# Side-chain replacements in a minibinder against a group II intron maturase domain

The surface covered by the binder was largely helical and rich in lysine and arginine, with tyrosine, histidine, proline and leucine among the charges. It belonged to a Bacteroidota protein containing a group II intron maturase-specific domain. All structures and binding effects described here were computed, not measured.

Target sequence: MSRKSKKGILSDLGKMNIHKKTRCTLQDLAMMLNSKIRGWINYYGKIKRKALKPVFYYLHHRIIKWILNRYKRFKRSRVLAVKWLRRITKEYPNMFYHWALGYQLT

Starting minibinder, 94 residues: HEHEEEEEEEEELERAARDLLFELADEMDDAQEELEERDDDRSRRIRRRIAELLLRIFSAKYEHKSGEMSAREFLRFLRSARRELDEILRLIRQ

Predicted starting complex, target first:
């Protein structure tokens, strides 16, 4: 997997502005992203599983921003948002395609 | 005493790195959004530079989480990335 391909994925993910989609539920975000995630894993993940780790760290960074924007009860606490996301990942390990494949990276 | 001091220092380094990472990535996201409205070669070049910096930052996060980079090394890297981003932001505002 080339550095150009990874940079392209990060740029495209950034352009989606998922952190601003505060009317979506987390499952809505998963439905929007799962086809792309499947494509990344199938095309780039076959030979080097580690190559996608930075991409999924960045994806989860964007999801944490979304959590903080949608749920004011976290009082802008990234620690609480991370704990919430980890709990959801355990309870619903198949919501995002990559979670069950070892990419629940926070 | 010595173990407690080392544990407190490590926790402080981890917190500082976590906070700086979020700050950098958030500012880079905002810069990318601003540059998307421009359609010229300079803006495209800057957007690629930001995307490369994002990849380096999250690759370093992976290295740190995997135990291949200490918290101190990670924070030092992020502080270097802070300086590079400040330079990029100056270029955007010209």
């Amino acid at each position: 997997m080339s550095r150009k391909s990874k940079k392209g994925i990060l740029s495209d993910l950034g352009k989606m502005n998922i952190h601003k989609k505060t009317r979506c539920t987390l499952q809505d975000l998963a439905m929007m992203l799962n086809s792309k995630i499947r494509g990344w894993i199938n095309y780039y993940g076959k030979i080097k599983r580690k190559a996608l780790k930075p991409v999924f760290y960045y994806l989860h960074h964007r999801i944490i921003k979304w959590i903080l924007n949608r749920y004011k009860r976290f009082k802008r606490s990234r620690v609480l948002a991370v704990k919430w996301l980890r709990r959801i990942t355990k309870e619903y390990p198949n919501m995002f395609y990559h979670w069950a494949l070892g990419y629940q990276l926070t | 005493h010595e173990h407690e001091e080392e544990e407190e220092e490590e926790e402080e380094l981890e917190r500082a790195a976590r906070d700086l990472l979020f700050e950098l990535a958030d500012e880079m996201d905002d810069a990318q959004e601003e540059l998307e409205e421009r359609d010229d070669d300079r803006s495209r070049r800057i957007r690629r530079r930001i995307a490369e910096l994002l990849l380096r930052i999250f690759s370093a996060k992976y290295e740190h989480k995997s135990g291949e980079m200490s918290a101190r090394e990670f924070l030092r890297f992020l502080r270097s990335a802070r300086r590079e981003l400040d330079e990029i932001l100056r270029l955007i505002r010209q």

Two binder helices formed the starting interface. On helix 1, Phe22 lay against target His61, Ile64 and Arg78, while Asp19, Asp26, Asp29 and Glu33 formed salt bridges. On helix 2, Glu52 and Leu55 met the target's N-terminal helix, and Phe58 rested against target Pro54, Tyr57, Tyr58 and His61.

Each trial modified the current lead, the best design so far, and was judged against it. Residues belong to the binder unless assigned to the target.

## Trial 1: Glu36 to Gln and Tyr62 to Gln

The two glutamine replacements came out ahead in the prediction, giving a new lead. Tyr62 had contacted target Lys50, Lys53 and Tyr57; Gln62 exchanged the first of these for target Pro54. On helix 1, Gln36 only grazed target Lys15, against which Glu36 had rested. Leu55 also reached target Arg3, but no contact clearly explained the gain.

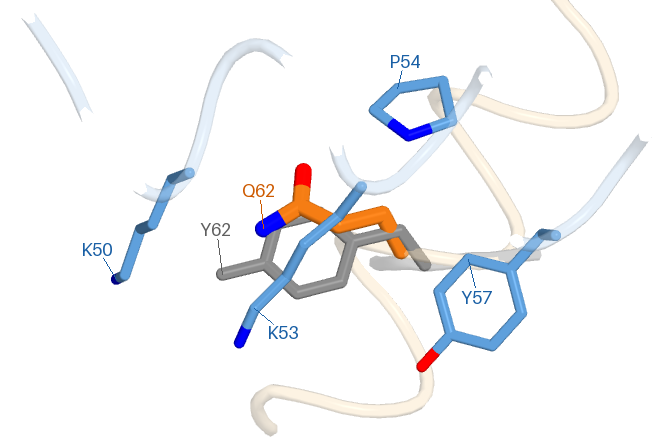
Tyr62 to Gln, with the old side chain gray, the new one orange, and target Lys50, Lys53, Pro54 and Tyr57 blue. Only one of the repeated predictions is pictured each time, with dashes for its possible hydrogen bonds; some don't hold up in repeat predictions, and the text doesn't count them.

## Trial 2: Glu33 to Trp, Leu54 to Tyr and Leu55 to Phe

Introducing these three aromatics was predicted to be strongly deleterious. Glu33 had paired with target Lys20, Leu54 had touched target Tyr58, and Leu55 had fitted among target Arg3, Lys6, Lys7 and Leu10. The variant could not be placed reliably, so crowding and the loss of a charge pair were only possible causes.

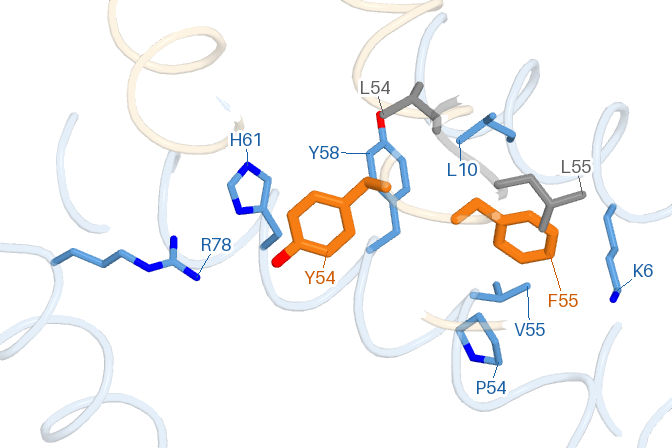
Leu54 to Tyr and Leu55 to Phe, shown with target Lys6, Leu10, Pro54 and Tyr58.

## Trial 3: Leu54 to Ile and Phe58 to Ile

The double isoleucine variant came out far behind in the prediction, with no dependable binding arrangement. Both original side chains had met target Tyr58, and Phe58 had spanned the surrounding rings. Isoleucine branches close to the backbone, has no flat face and favors helices less than leucine, any of which might have mattered.

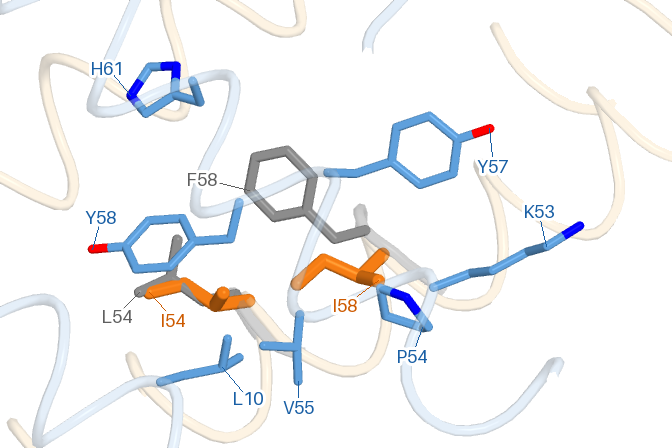
Leu54 to Ile and Phe58 to Ile, overlaid on the lead's pose beside target Pro54, Tyr57, Tyr58 and His61.

## Trial 4: Arg56 to Gln and Gln62 to Asp

This pair on helix 2 was predicted to be beneficial and was carried forward. Asp62 gave up contact with target Pro54, stayed against target Tyr57 and added a salt bridge to target Lys53. Position 56 only brushed target Arg3 before and after. Both replacements made the binder more negative, which plausibly suited the basic surface.

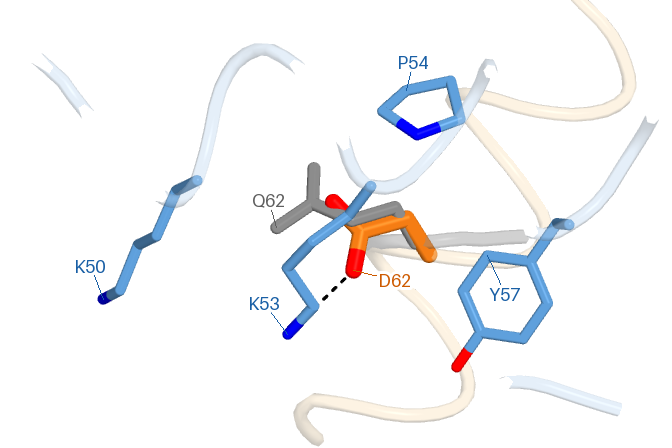
Gln62 to Asp beside target Lys50, Lys53, Pro54 and Tyr57.

## Trial 5: Ala51 to Tyr and Glu52 to Asp

Together these replacements were predicted to be neutral, and the current lead stayed. Ala51 had touched target Lys7, whereas Tyr51 reached target Leu10 and Ser11. The shorter Asp52 preserved the salt bridges to target Arg3 and Lys7, suggesting some latitude in the acid's length. Elsewhere, Asp62 lost its bridge to target Lys53.

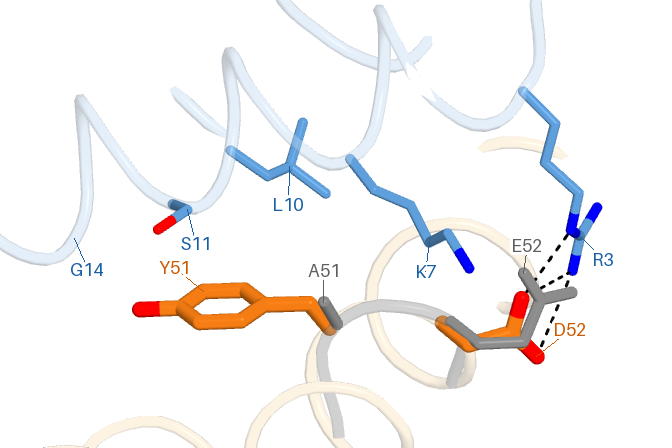
Ala51 to Tyr and Glu52 to Asp near target Arg3, Lys7, Leu10 and Ser11.

## Trial 6: Phe22 to Ala and Leu55 to Lys

The prediction put this variant far behind, and its placement was uncertain. Alanine removed the ring that had lain against target His61, Lys65 and Arg78. Lysine brought positive charge to where Leu55 had met target Arg3, Lys6 and Lys7. Lost packing, repulsion or both could have been responsible.

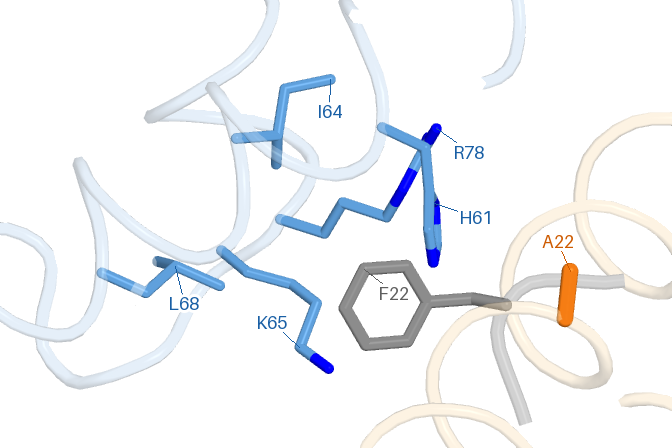
Phe22 to Ala with target His61, Ile64, Lys65 and Arg78.

## Trial 7: Phe22 to Trp, Ala51 to Tyr and Glu63 to Ala

This combination came out about level in the prediction and was not retained. Trp22 added target Ile64 and Leu68 to the contacts of Phe22, and Tyr51 added target Leu10 and Ser11. Position 63 made no lasting contact. Asp62 lost its salt bridge and Lys65 left target Tyr57, perhaps offsetting the broader packing.

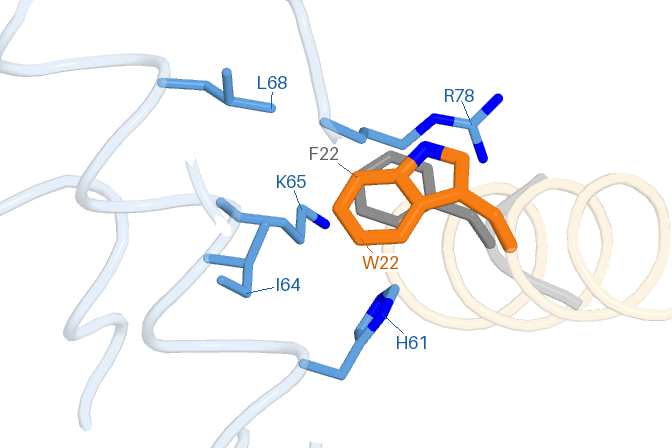
Phe22 to Trp among target His61, Ile64, Lys65, Leu68 and Arg78.

## Trial 8: Asp29 to Gly and Ala51 to Phe

These replacements were predicted to be deleterious. Asp29 had hydrogen-bonded to target Tyr58 and bridged to target Arg62 and Lys65, which glycine, lacking a side chain, could not reproduce. Phe51 settled against target Lys6, Ile9, Leu10 and Leu13. The binder shifted, Glu33 changed partners and Glu52 lost its salt bridges, so the new hydrophobic contacts apparently failed to compensate for a disrupted polar network.

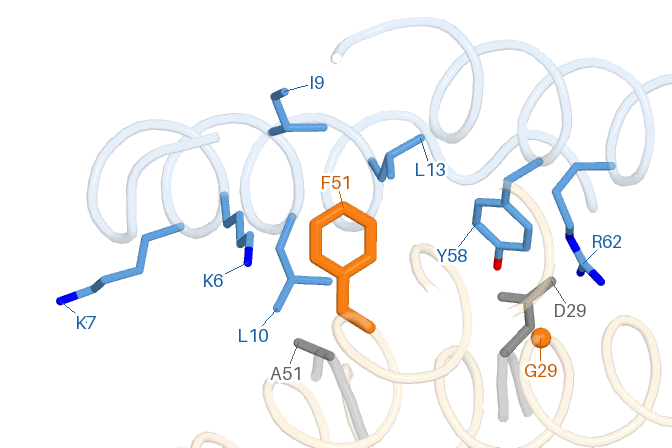
Asp29 to Gly and Ala51 to Phe with target Ile9, Leu10, Leu13, Tyr58 and Arg62.

## Trial 9: Phe22 to Leu, Gln36 to Tyr and Phe58 to Asn

The triple replacement fell far behind in the prediction and yielded no trustworthy complex. Gln36 had been marginal, but both phenylalanines had rested on target His61 and its surroundings. Exchanging those rings for smaller side chains, one of them polar, was a likely cause, although none was tested alone.

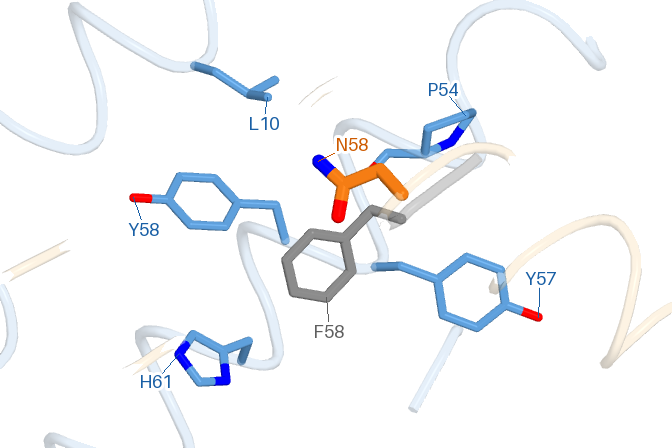
Phe58 to Asn, overlaid on the lead's pose beside target Pro54, Tyr57, Tyr58 and His61.

## Trial 10: Glu14 to Arg, Phe22 to Trp and Asp86 to Asn

This variant came out ahead in the prediction and became the current lead. Trp22 lay against target Arg78 and Val79, leaving target His61, and Asp26 took over from Asp19 in pairing with that arginine. An indole offers a broad face to arginine, but tryptophan had sat differently in the neutral trial 7. Positions 14 on helix 1 and 86 on helix 3 had no persistent target contacts, yet might have contributed indirectly.

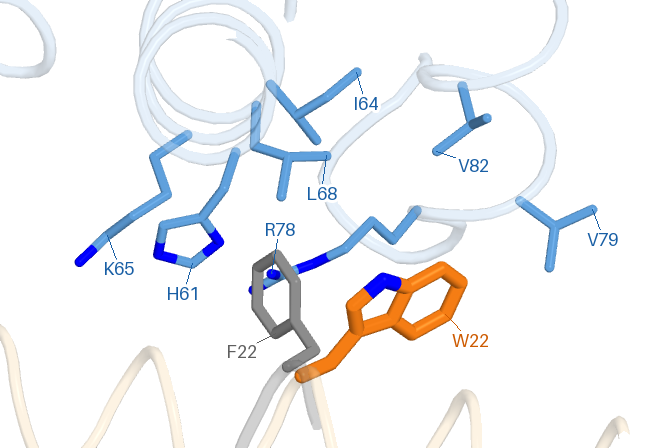
Phe22 to Trp beside target His61, Arg78, Val79 and Val82.

## Trial 11: Trp22 to Phe and Gln36 to Glu

Restoring these two starting residues was predicted to be deleterious. Phe22 kept target Arg78 but traded target Val79 for target His61 and Ile64. Either residue at position 36 rested against target Lys15. The result was consistent with a contribution from tryptophan, and showed that a more negative binder was not always favored.

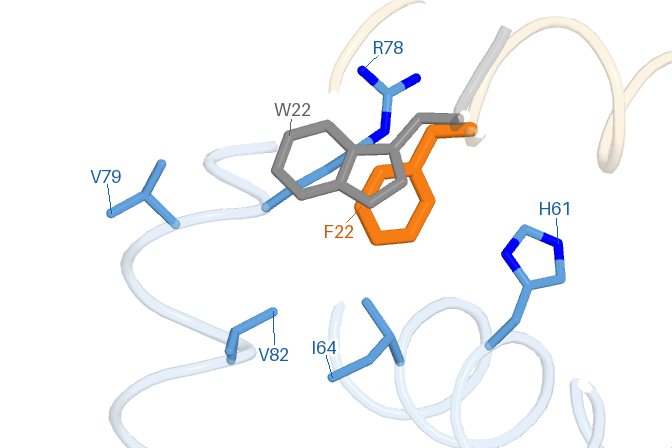
Trp22 to Phe with target His61, Ile64, Arg78 and Val79.

## Trial 12: Glu33 to Phe and Glu52 to Phe

Exchanging both acids for phenylalanine was predicted to be strongly deleterious. Phe33 touched target Asn17 and Lys20, and Phe52 touched target Lys7, but the salt bridges to target Lys20, Arg3 and Lys7 disappeared. Nonpolar contact seemed a poor substitute for charge pairing here.

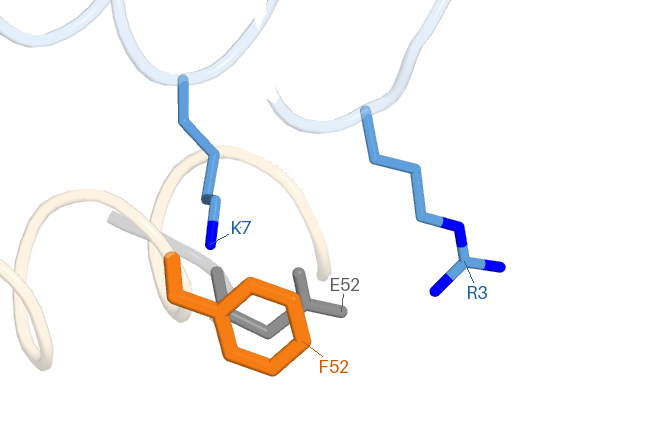
Glu52 to Phe beside target Arg3 and Lys7.

## Trial 13: Glu6 to Gly, Gln32 to Ala and Glu37 to Asn

The predicted effect of these three replacements was neutral, and none was kept. Positions 6 and 32 lay in helix 1 and position 37 in a loop. None engaged the target consistently before or after, which probably explained the tolerance.

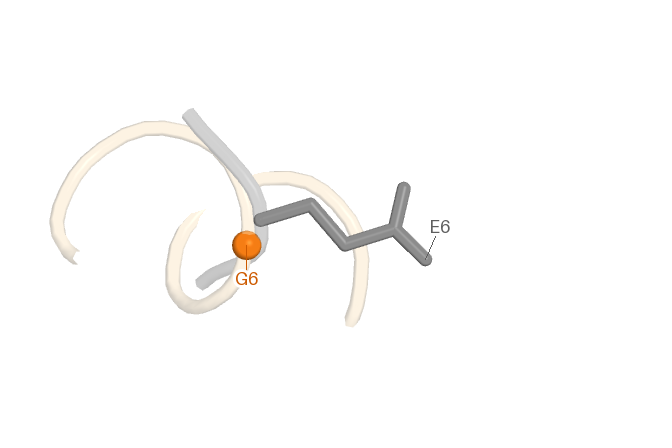
Glu6 to Gly, with no target residue near enough to be drawn.

## Trial 14: Glu52 to Ile and Ser66 to Thr

This pair came out behind in the prediction. Ile52 still touched target Lys7 but could not form salt bridges with it or target Arg3. Position 66 remained at the fringe, near target Lys53. As in trial 12, the missing carboxylate was a likely liability.

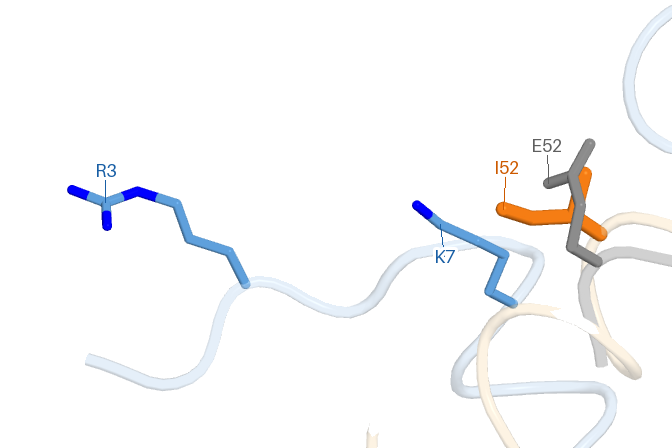
Glu52 to Ile beside target Arg3 and Lys7.

## Trial 15: Asp29 to Glu and Asp62 to Tyr

Replacing these aspartates was predicted to be deleterious. Glu29 kept the bridges to target Arg62 and Lys65 but lost a hydrogen bond to target His61. Tyr62 covered more surface while forfeiting the bridge to target Lys53, and Trp22 left target Val79. That bridge had also vanished in neutral trials, so its loss was probably not the whole explanation.

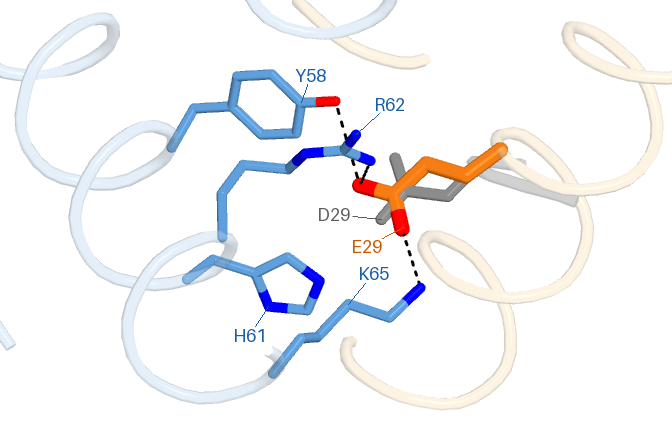
Asp29 to Glu among target Tyr58, His61, Arg62 and Lys65.

## Trial 16: Ala51 to Gln and Lys61 to Ala

The prediction placed this variant behind the current lead. Gln51 gained a hydrogen bond to target Ser11. Ala61 still touched target Tyr57 but lost lysine's bond to the backbone of target Thr106, a residue that Lys65 now bonded to. Asp62 also lost its salt bridge and its contact with target Tyr57, suggesting that this end of helix 2 fitted less well.

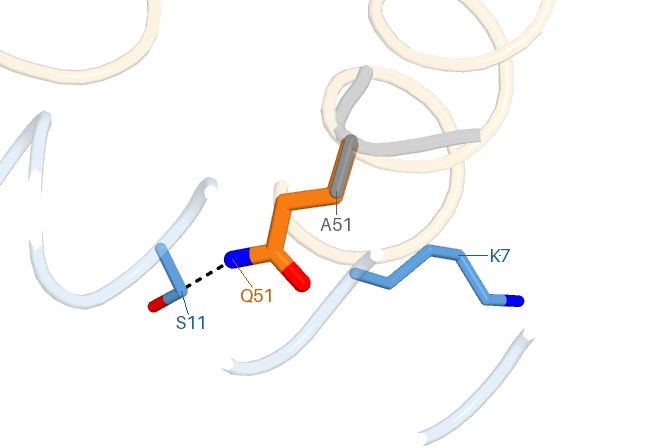
Ala51 to Gln beside target Lys7 and Ser11.

## Trial 17: Leu55 to Ser and Lys61 to Tyr

A deleterious effect was predicted for this pair. Ser55 hydrogen-bonded to target Lys6 but surrendered leucine's packing along the target's N-terminal helix. Tyr61 preserved the contacts with target Tyr57 and Thr106, making the smaller, polar side chain at position 55 the likelier cause.

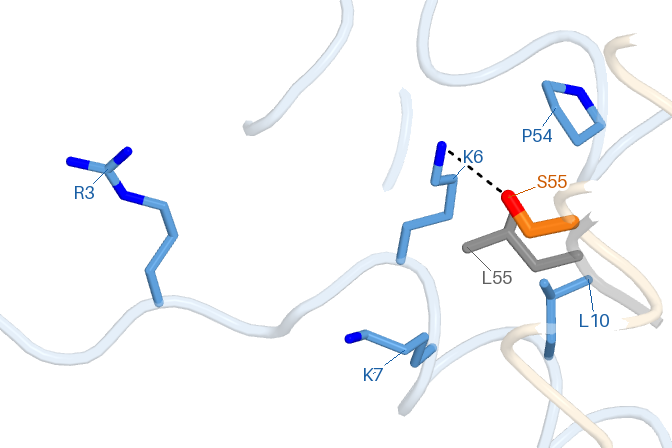
Leu55 to Ser among target Arg3, Lys6, Lys7 and Leu10.

## Trial 18: Phe58 to Leu and Ser66 to Ala

With these smaller side chains, the design came out behind in the prediction. Leu58 kept target Pro54 and Tyr58 and gained target Leu10, but no longer reached target Tyr57 or His61. Ala66 lost only a glancing contact, so the reduced reach at position 58 probably mattered more.

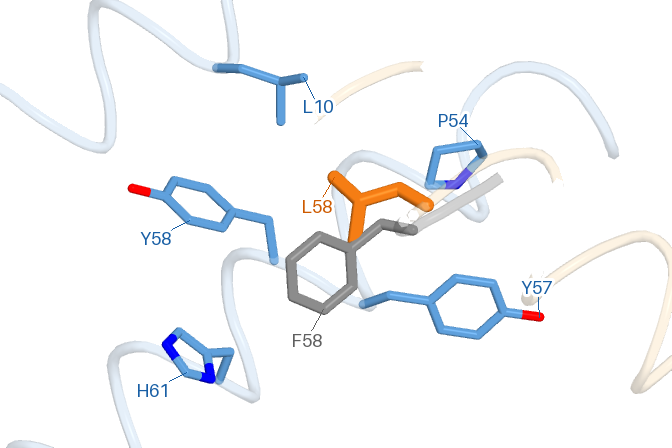
Phe58 to Leu with target Leu10, Pro54, Tyr57, Tyr58 and His61.

## The resulting design

The lead from trial 10 was the best overall, far ahead of the start in the prediction and with a confidently modelled interface. It carried Glu14 to Arg, Phe22 to Trp, Glu36 to Gln, Arg56 to Gln, Tyr62 to Asp and Asp86 to Asn.

Final sequence: HEHEEEEEEEEELRRAARDLLWELADEMDDAQEELQERDDDRSRRIRRRIAELLLQIFSAKDEHKSGEMSAREFLRFLRSARRELNEILRLIRQ

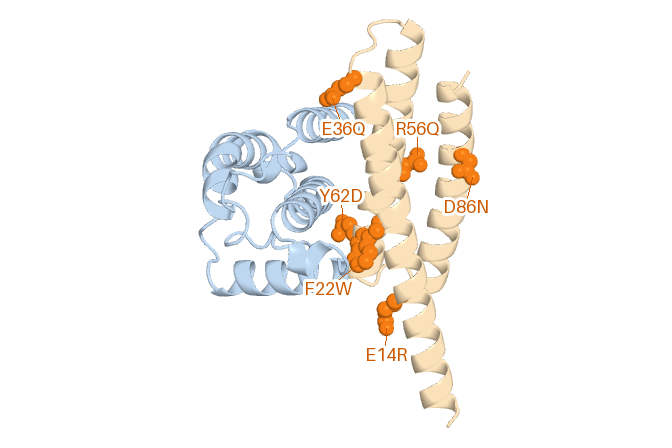
The final complex, with the target pale blue, the binder pale orange and side chains that differ from the start as orange spheres.

## What the target wanted from a binder

The predictions favored nonpolar anchors surrounded by well-placed acids, although grouped replacements left each position's role an inference. The anchors were Phe58 against the target's tyrosine-rich patch, leucines at 54 and 55, and a large aromatic at 22, tryptophan in the best design. The favored acids were Asp29 facing target Arg62 and Lys65, Glu33 facing target Lys20, Glu or Asp at 52 facing target Arg3 and Lys7, and Asp62 near target Lys53. Lys61 supplied a hydrogen bond to the target's backbone.

The predictions disfavored variants that shrank the anchors or made them polar, replaced both leucines with aromatics, or traded paired acids for uncharged residues. Extra contact from position 51 never accompanied a gain, suggesting that matching the chemistry of this surface counted for more than covering more of it.